Mutations in an antibody Fv modelled against gamma-glutamyl kinase

The target was gamma-glutamyl kinase from Rhodobacterales: MLLFWDARLVFLATPKTGTHALESALGDVADIAFRHPPTVKHMGYAWSNRVMPRIVGQKEWTGFRTVAVMREPLSWLGSWYRYRRRNDLQGQSNSTRDMNFSRFLRGYLADPQPPYARLGRQWKFLRTEDGRVGIDYLFPYERFEELVAFLENRLDRKITLERQNVSPEAPLEVDPELAAPLAAQLEKDFRLYDALISGGDWKNI

The starting Fv, numbered sequentially along each chain, was: VH: EVQLQQSGAELVRAGSSVKMSCKASGYDITKYSMNWVKQRPGQGLEWIGYIFSGRDITKYNEKFKGKTTLTVDKSSSTAYMQLRSLTSEDSAVYFCARRFTGKSPNALDYWGQGTTLTVSS VL: DIQMTQTTSSLSASLGDRVTISCRASQDIENRLNWYQQKPDGTVSLLIYYTSKLQSGVPSRFSGSGSGTDYSLTISNLEQEDIATYFCQQAYKLPLTFGGGTKLEIK

Modelled complex:
């Protein structure tokens, strides 16, 4: 999370949406920055909306607007799969190094999820507790320059991003039989993303 | 430089169909929605719908469902709008327009020059 | 559907004048309001998005303001090239809807 007091903006760092470069460029500009632990760094809307009034005051918090990034849902899972292939996880139960992407996805669909596929969904990060979209300004990862332009305008400064934290390359082939179960499991995620990327009513899905 | 080049003026008979084109250059047509807007003489602007060909998403204003079909030929970077069962109410200028990159969804940042349709009885 | 109303359909002003064009929405649109210029030759271009943000290449004499249901476009130091029809448009929800337009003429 990065909070900008004068701009009345709070940037919520969706995991695996390319936000690390932005946090590096703007961390020292933000008036509040949550860097650790990862669960606090990546607080979603619902948790932030519960916690932040206690930190900055209830009246002050109502004046803030939330900003976040969303990634195409399969690409987002692919980013987690590649990230968990890194060498420091080798031999651990949360490593994906010894499996292809389809085996990872079968794990993601399983109940209970195995450790290597035990992760949430972007919808859960972006929603209110009662199932509405909580984010005021949502940007697609696939057009990241839209977020950068928005922030440059709202913060009245140039933003230069440097490439950071490149995950290992791996094929992201999906067995055709997984398409329907994934669409069902990620129905809200796909519906939100399709509205976002196409210019539909993503705020009111 | 982003440009939207629309097909030329059309004079058609009532009851027929017409298909007009909008060729996009300077960007990838599959990454932005193409919107269509109607302007009748002495009238305001009326949004018809959009097509986002990158994920095969099409949305129509309810007023134009059944009247219009939006398509994209990705290989030629060309969007098409077909109007069917033409009446004099369909005589208008029709614009294609791209969704704006920025914070406000549904802002239309680049517009074609317009295609004038005249429907004769 | 959200109705957008521009009560002034025509407006005459002199070169160098400051003019204001009003736009009203039928409900709160949370500042999701855009302005377009249509030149006499029929060409349409985006002027202002999100109430007050200037599109690239738009002169600084154009400005936008408003909130809730009430919005305005202001042109300071009016120039000959500003002869056009100006449309507001809400970007809050589909269907996208436009105001009826305000035609600006130079005396």
């Amino acid at each position: 999370m990065l909070l900008f007091w004068d701009a009345r903006l709070v940037f919520l760092a969706t995991p695996k949406t390319g936000t690390h470069a932005l946090e590096s460029a703007l961390g020292d500009v933000a008036d509040i920055a949550f860097r650790h632990p990862p669960t606090v760094k990546h607080m979603g809307y619902a948790w932030s909306n519960r916690v932040m009034p206690r930190i900055v005051g209830q009246k002050e918090w109502t004046g803030f607007r939330t900003v976040a990034v969303m990634r195409e849902p399969l690409s987002w899972l692919g980013s987690w799969y590649r990230y968990r292939r890194r060498n420091d996880l080798q031999g651990q139960s949360n490593s994906t190094r010894d499996m292809n992407f389809s085996r990872f996805l079968r794990g993601y669909l399983a109940d209970p999820q195995p450790p290597y596929a035990r992760l949430g969904r972007q919808w859960k990060f972006l929603r209110t507790e009662d199932g509405r979209v909580g984010i005021d300004y949502l940007f697609p990862y696939e057009r990241f320059e839209e977020l950068v332009a928005f922030l440059e305008n709202r913060l009245d400064r140039k933003i230069t991003l440097e490439r950071q934290n490149v995950s290992p390359e791996a094929p992201l082939e999906v067995d055709p039989e997984l398409a329907a179960p994934l669409a069902a499991q990620l129905e809200k995620d796909f519906r939100l993303y399709d509205a976002l990327i196409s210019g539909g009513d993503w705020k009111n899905i | 430089e982003v440009q939207l080049q629309q097909s030329g003026a059309e004079l058609v008979r009532a009851g027929s169909s017409v298909k007009m084109s909008c060729k996009a250059s300077g960007y990838d047509i599959t990454k932005y929605s193409m919107n269509w807007v109607k302007q009748r003489p002495g009238q305001g602007l009326e949004w018809i719908g959009y097509i986002f060909s990158g994920r095969d998403i099409t949305k129509y204003n309810e007023k134009f469902k059944g009247k219009t079909t939006l398509t994209v030929d990705k290989s030629s970077s060309t969007a098409y709008m077909q109007l069917r069962s033409l009446t004099s109410e369909d005589s208008a200028v029709y614009f294609c327009a791209r969704r704006f990159t920025g914070k406000s969804p549904n802002a239309l940042d680049y517009w074609g020059q317009g295609t004038t349709l005249t429907v004769s009885s | 559907d959200i109705q957008m109303t521009q009560t002034t359909s025509s407006l005459s002003a002199s070169l160098g004048d400051r003019v204001t064009i009003s736009c009203r929405a039928s409900q709160d649109i949370e500042n999701r309001l855009n302005w377009y210029q249509q030149k006499p030759d029929g060409t349409v271009s985006l002027l202002i998005y999100y109430t007050s943000k200037l599109q690239s290449g738009v002169p600084s004499r154009f400005s936008g303001s408003g909130s809730g249901t009430d919005y305005s476009l202001t042109i300071s130091n009016l120039e000959q090239e500003d002869i056009a029809t100006y449309f507001c448009q809400q970007a809050y929800k589909l269907p996208l809807t436009f105001g009826g337009g305000t035609k600006l003429e130079i005396k």

Every structure and binding outcome here was computed rather than measured.

The first candidate changed heavy lysine 103 to alanine in CDR-H3, where the lysine had rested against target Phe150. In the model it bound better, and it became the parent sequence. The alanine lay against target Phe139, while heavy Thr101 engaged target Arg143 and heavy Arg99 hydrogen-bonded to the target Gly199 backbone. A small, uncharged side chain probably let the loop settle against this aromatic surface.

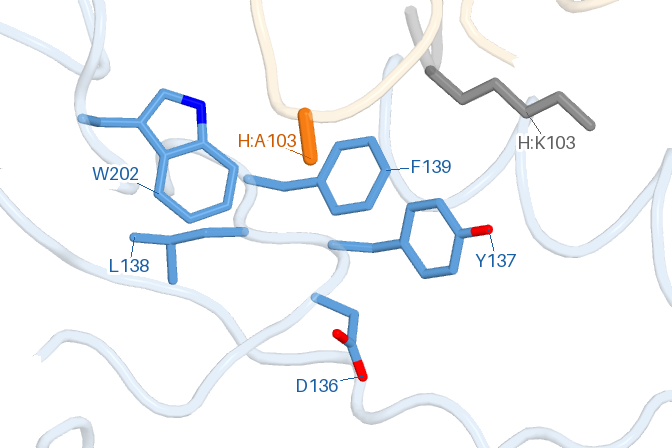
Heavy lysine 103 (gray, old binder overlaid on the new pose) to alanine (orange), with target Tyr137, Phe139 and Trp202 (blue). Dashes in these pictures mark polar contacts in a single prediction; the discussion ignores those that don't recur across predictions.

Heavy phenylalanine 52 to leucine altered a CDR-H2 residue that contacted target Ile197 and Ser198. The predicted interaction was far weaker, and the mutation was dropped. No reliable complex emerged, so lost ring packing in this parent was only a possible explanation.

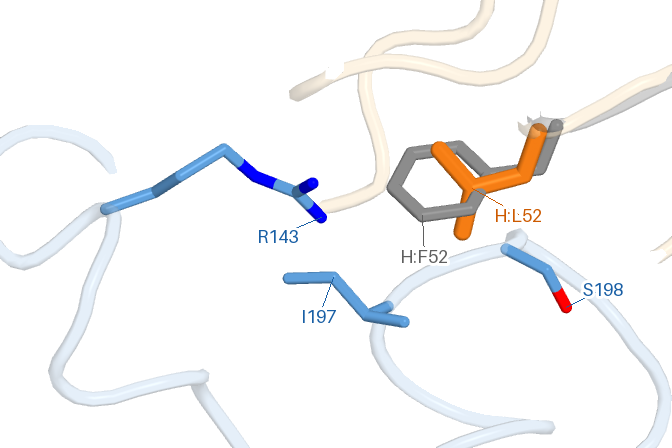
Heavy phenylalanine 52 to leucine, with target Ile197 and Ser198.

Light leucine 94 to asparagine replaced a CDR-L3 residue that lay against target Gly200 and Asp201. Predicted affinity stayed about level, so leucine remained. Asparagine kept the backbone hydrogen bond to Asp201 and added side-chain bonds to that residue and the target Gly199 backbone, apparently trading packing for polar contacts of similar worth.

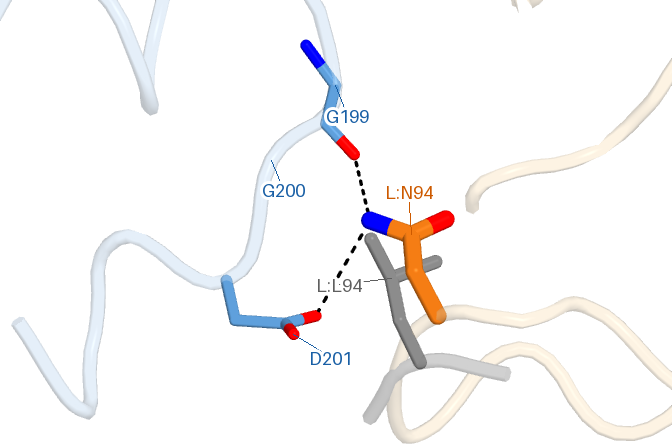
Light leucine 94 to asparagine, with target Gly199, Gly200 and Asp201.

Heavy tyrosine 50 to phenylalanine removed a CDR-H2 hydroxyl that bonded to target Ser198 and the Gly200 backbone. Predicted binding hardly changed, and the parent stood. The ring still covered target Ser198 through Gly200, suggesting that packing mattered more than the hydrogen bonds.

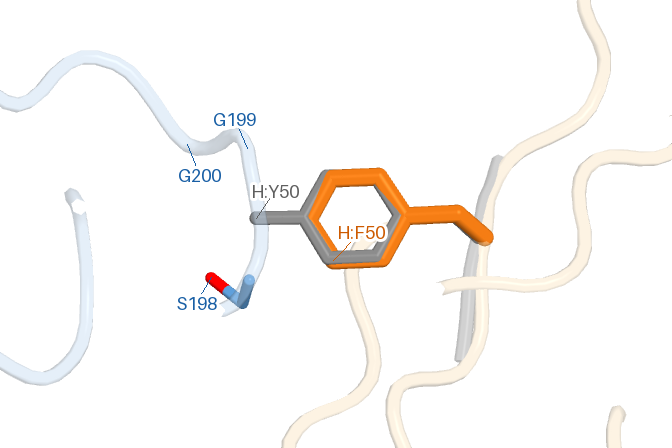
Heavy tyrosine 50 to phenylalanine, with target Ser198, Gly199 and Gly200.

Heavy phenylalanine 52 to tyrosine added a hydroxyl to the ring beside target Ile197 and Ser198. The modelled complex was about as favorable as before, and phenylalanine stayed. Tyrosine made the same contacts, its hydroxyl finding no partner.

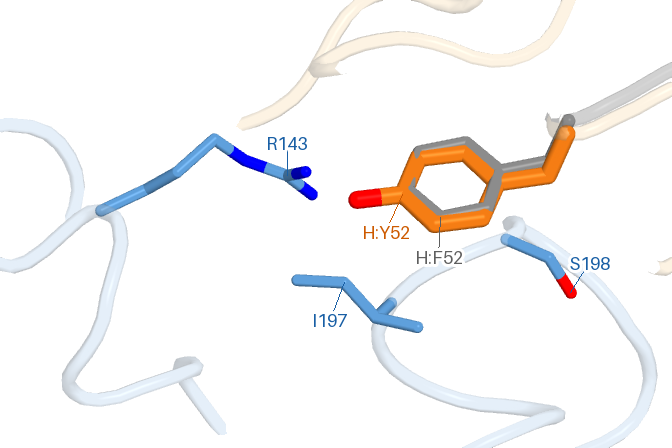
Heavy phenylalanine 52 to tyrosine, with target Ile197 and Ser198.

Heavy serine 33 to glycine removed a CDR-H1 side chain that hydrogen-bonded to the target Ser198 backbone. Predicted binding suffered badly, and serine was retained. The model found no convincing placement; glycine may have both cost an anchor and loosened the loop.

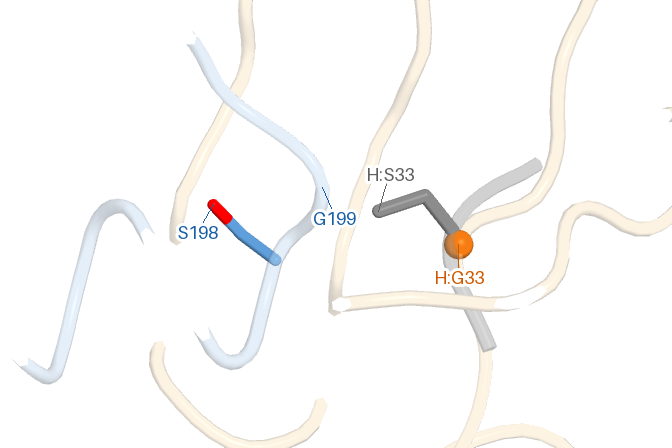
Heavy serine 33 to glycine, with target Ser198 and Gly199.

Heavy alanine 103 to arginine put a long, charged residue where alanine met target Phe139. In the model this candidate bound less well and was set aside. Arginine lost that contact and merely grazed target Asn153. Like the original lysine, it seemed too large or too positive for the position.

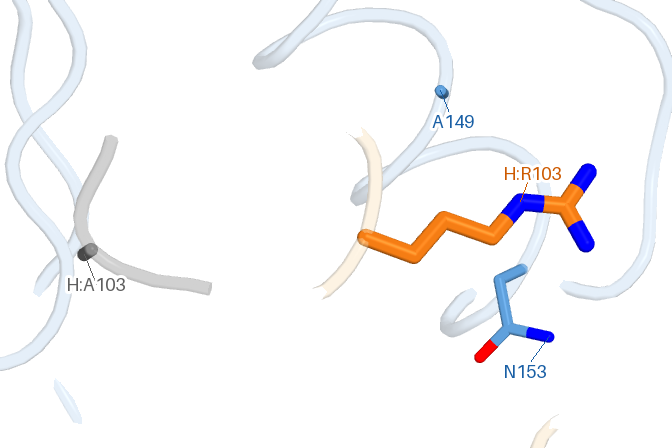
Heavy alanine 103 to arginine, with target Ala149 and Asn153 and the old binder overlaid on the new pose.

Light leucine 94 to aspartate revisited the residue against target Gly200 and Asp201. The predicted interaction weakened, so leucine stayed. Aspartate kept the backbone bond and packing with Asp201, but heavy Tyr50 lost its contacts with target Gly199 and the Gly200 backbone. Since neutral asparagine had been tolerated, repulsion from Asp201 was the likely cause.

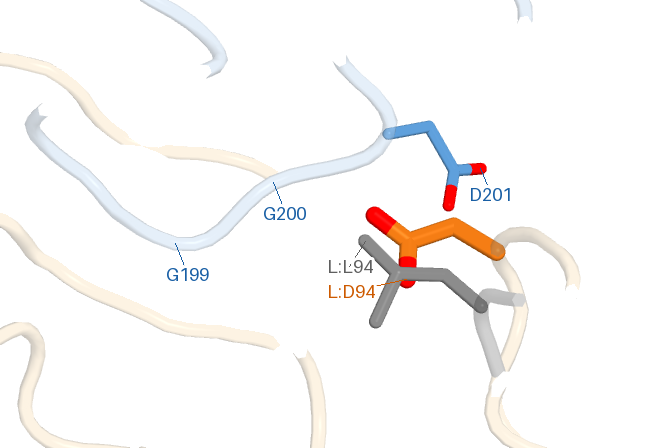
Light leucine 94 to aspartate, with target Gly200 and Asp201.

The next candidate combined heavy phenylalanine 52 to leucine, heavy threonine 101 to isoleucine and light lysine 53 to tyrosine. The old residues had touched target Ile197 and Ser198, Arg143, and Asn153, respectively. Predicted affinity sank far below the parent's, and the set was discarded. There was no dependable structure to interpret, although Leu52 alone had produced a similar loss.

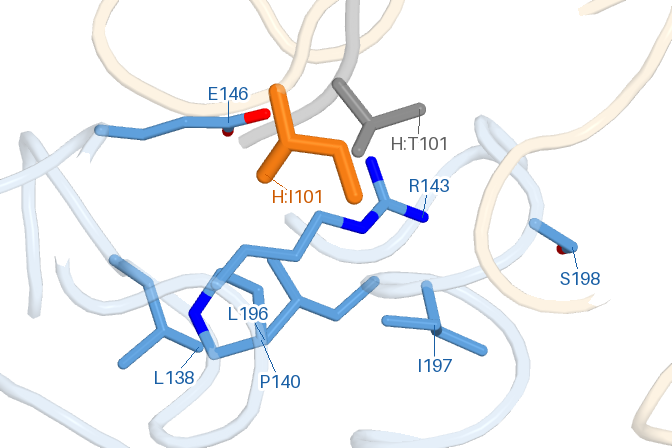
Heavy threonine 101 to isoleucine, with target Pro140, Arg143 and Ile197.

Heavy serine 104 to asparagine changed a CDR-H3 residue that only brushed target Phe139. Predicted binding was much the same, and serine remained. Asparagine found no lasting partner, and heavy Thr101 and Ala103 lost some packing, so this position seemed peripheral in that parent.

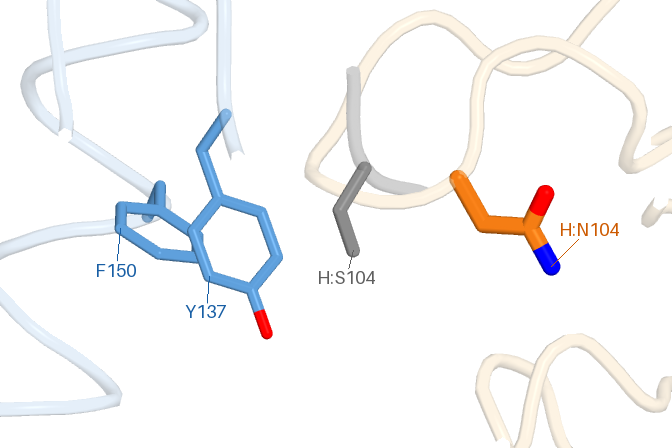
Heavy serine 104 to asparagine, with target Tyr137 and Phe150.

Heavy arginine 99 to leucine, heavy threonine 101 to isoleucine and light tyrosine 50 to phenylalanine came together. The old side chains had hydrogen-bonded to the target's Gly199 backbone, Arg143 and Tyr137, respectively. The model favored this candidate, which became the parent sequence. Leu99 lay against Gly199, Ile101 against target Arg143, Ile197 and Gly199, and light Phe50 against Tyr137, while light Glu30 gained a salt bridge to target Lys203. Broader nonpolar packing and less positive charge near Arg143 plausibly helped, but no single mutation could be credited.

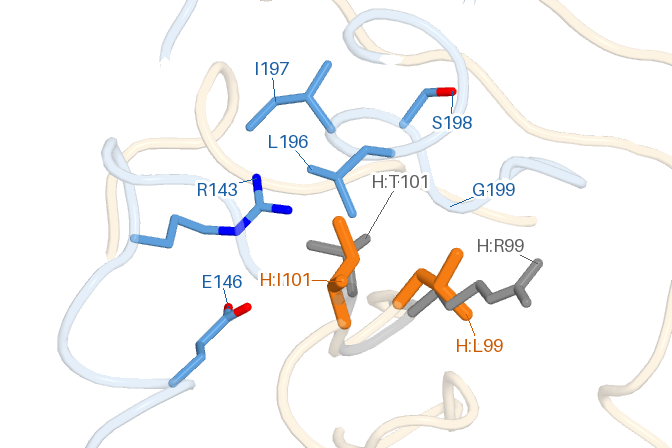
Heavy threonine 101 to isoleucine and arginine 99 to leucine, with target Arg143, Ile197 and Gly199.

Heavy phenylalanine 52 to leucine was then tried in this parent, again at the contact with target Ile197 and Ser198. Predicted binding was far poorer, and phenylalanine stayed. Leucine reached both residues, while the salt bridge from light Glu30 to target Lys203 disappeared. The contacts did not readily explain so large a loss.

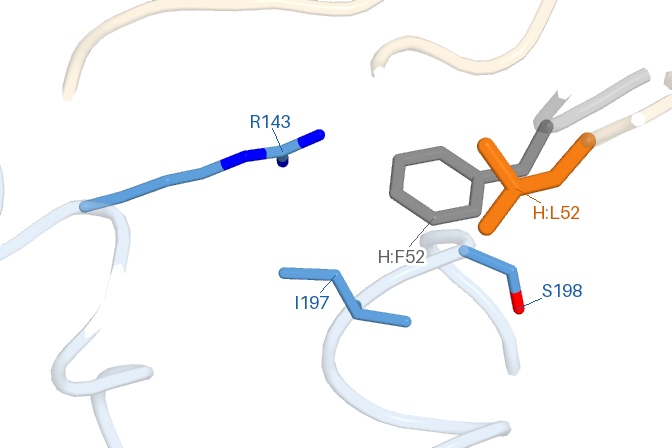
Heavy phenylalanine 52 to leucine, with target Arg143, Ile197 and Ser198.

Heavy arginine 55 to methionine was paired with heavy asparagine 106 to aspartate. The CDR-H2 arginine had formed salt bridges with target Glu72 and Asp194 and leaned on Tyr193; the asparagine had bonded to the target Gly199 backbone. The predicted interaction was much weaker, and neither mutation was kept. No trustworthy complex formed. Lost charge pairing was a plausible cause, though aspartate could also have contributed.

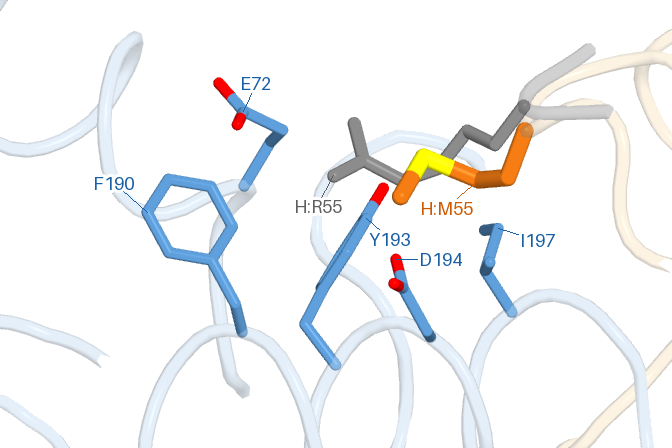
Heavy arginine 55 to methionine, overlaid on the earlier pose, with target Glu72, Tyr193 and Asp194.

Heavy arginine 55 to isoleucine changed only the residue bridging target Glu72 and Asp194. Predicted affinity fell steeply, so arginine remained. The binder again lacked a credible placement, suggesting that a hydrophobic side chain could not replace the positive charge at this acidic patch.

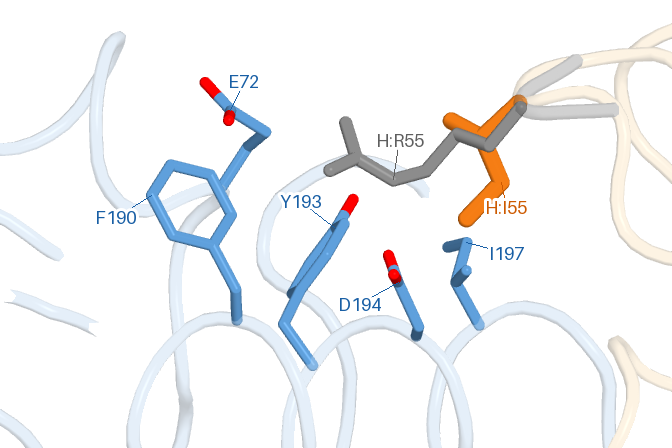
Heavy arginine 55 to isoleucine, overlaid on the earlier pose, with target Glu72, Tyr193 and Asp194.

Heavy phenylalanine 52 to leucine was next combined with light lysine 53 to tyrosine. The phenylalanine had contacted target Ile197 and Ser198; the CDR-L2 lysine had bonded to target Asn153 but sat close to the positive Arg154. Predicted binding improved, and this became the parent sequence. Leu52 kept the old contacts, and Tyr53 lay against target Phe150 and Asn153. Heavy Tyr32 gained a hydrogen bond to target Glu145, and the heavy Leu99 and Ile101 backbones bonded to target Arg143 and Glu146, respectively.

Because Leu52 alone had hurt this same parent, tyrosine probably supplied the benefit by exchanging repulsion for aromatic packing, though it was never tested alone. The pair had also fared badly before heavy Leu99 and light Phe50 were present, so context evidently mattered.

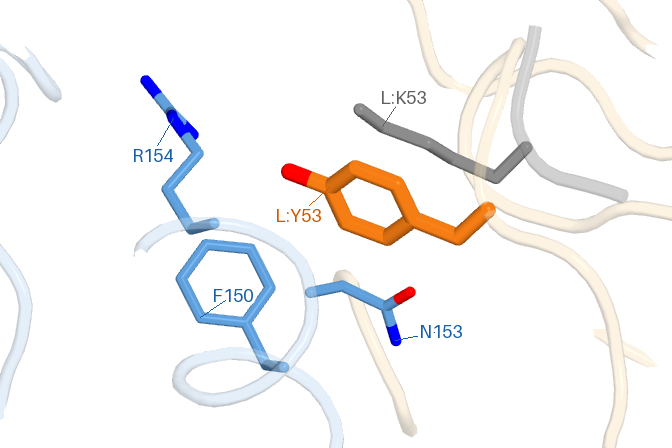
Light lysine 53 to tyrosine, with target Phe150, Asn153 and Arg154.

Light arginine 32 to histidine altered a CDR-L1 residue that bonded to the target Asp136 backbone and sat near the positive Lys203. In the model binding weakened, and arginine was retained. Histidine only skimmed Lys203 and lost the backbone bond, which apparently outweighed any relief of repulsion.

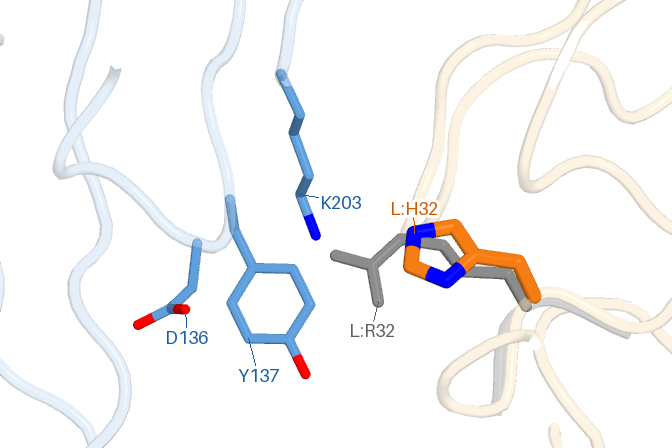
Light arginine 32 to histidine, with target Asp136 and Lys203.

The best design, predicted to bind far better than the start, carried heavy Leu52, Leu99, Ile101 and Ala103 with light Phe50 and Tyr53: VH: EVQLQQSGAELVRAGSSVKMSCKASGYDITKYSMNWVKQRPGQGLEWIGYILSGRDITKYNEKFKGKTTLTVDKSSSTAYMQLRSLTSEDSAVYFCARLFIGASPNALDYWGQGTTLTVSS VL: DIQMTQTTSSLSASLGDRVTISCRASQDIENRLNWYQQKPDGTVSLLIYFTSYLQSGVPSRFSGSGSGTDYSLTISNLEQEDIATYFCQQAYKLPLTFGGGTKLEIK

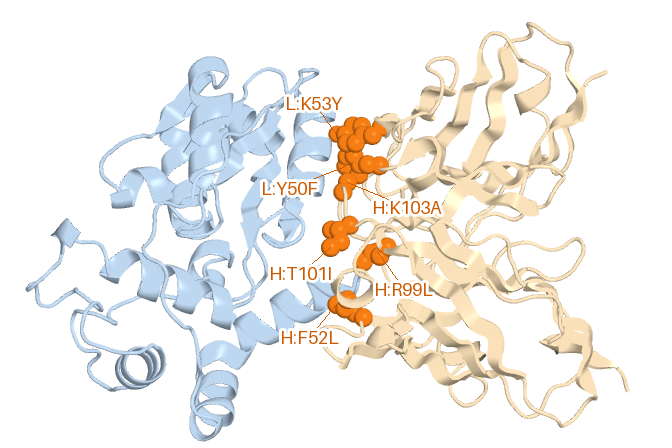
The final complex, with the target pale blue, the binder pale orange and mutated side chains as orange spheres.

The predictions favored keeping the polar anchors: heavy Arg55 at target Glu72 and Asp194, heavy Ser33 at the target Ser198 backbone, and light Arg32 at the target Asp136 backbone. Around them, they favored a small residue at heavy 103 and, as a group, aliphatic residues at heavy 99 and 101 with phenylalanine at light 50. Aromatic rings suited heavy 50 over target Ser198 and, in context, light 53 beside target Phe150. A ring was also the safer choice at heavy 52, where leucine was tolerated only alongside the other adopted mutations. The models disfavored long, positive side chains at heavy 103, an acid at light 94 beside target Asp201, and loss of the charge at heavy 55.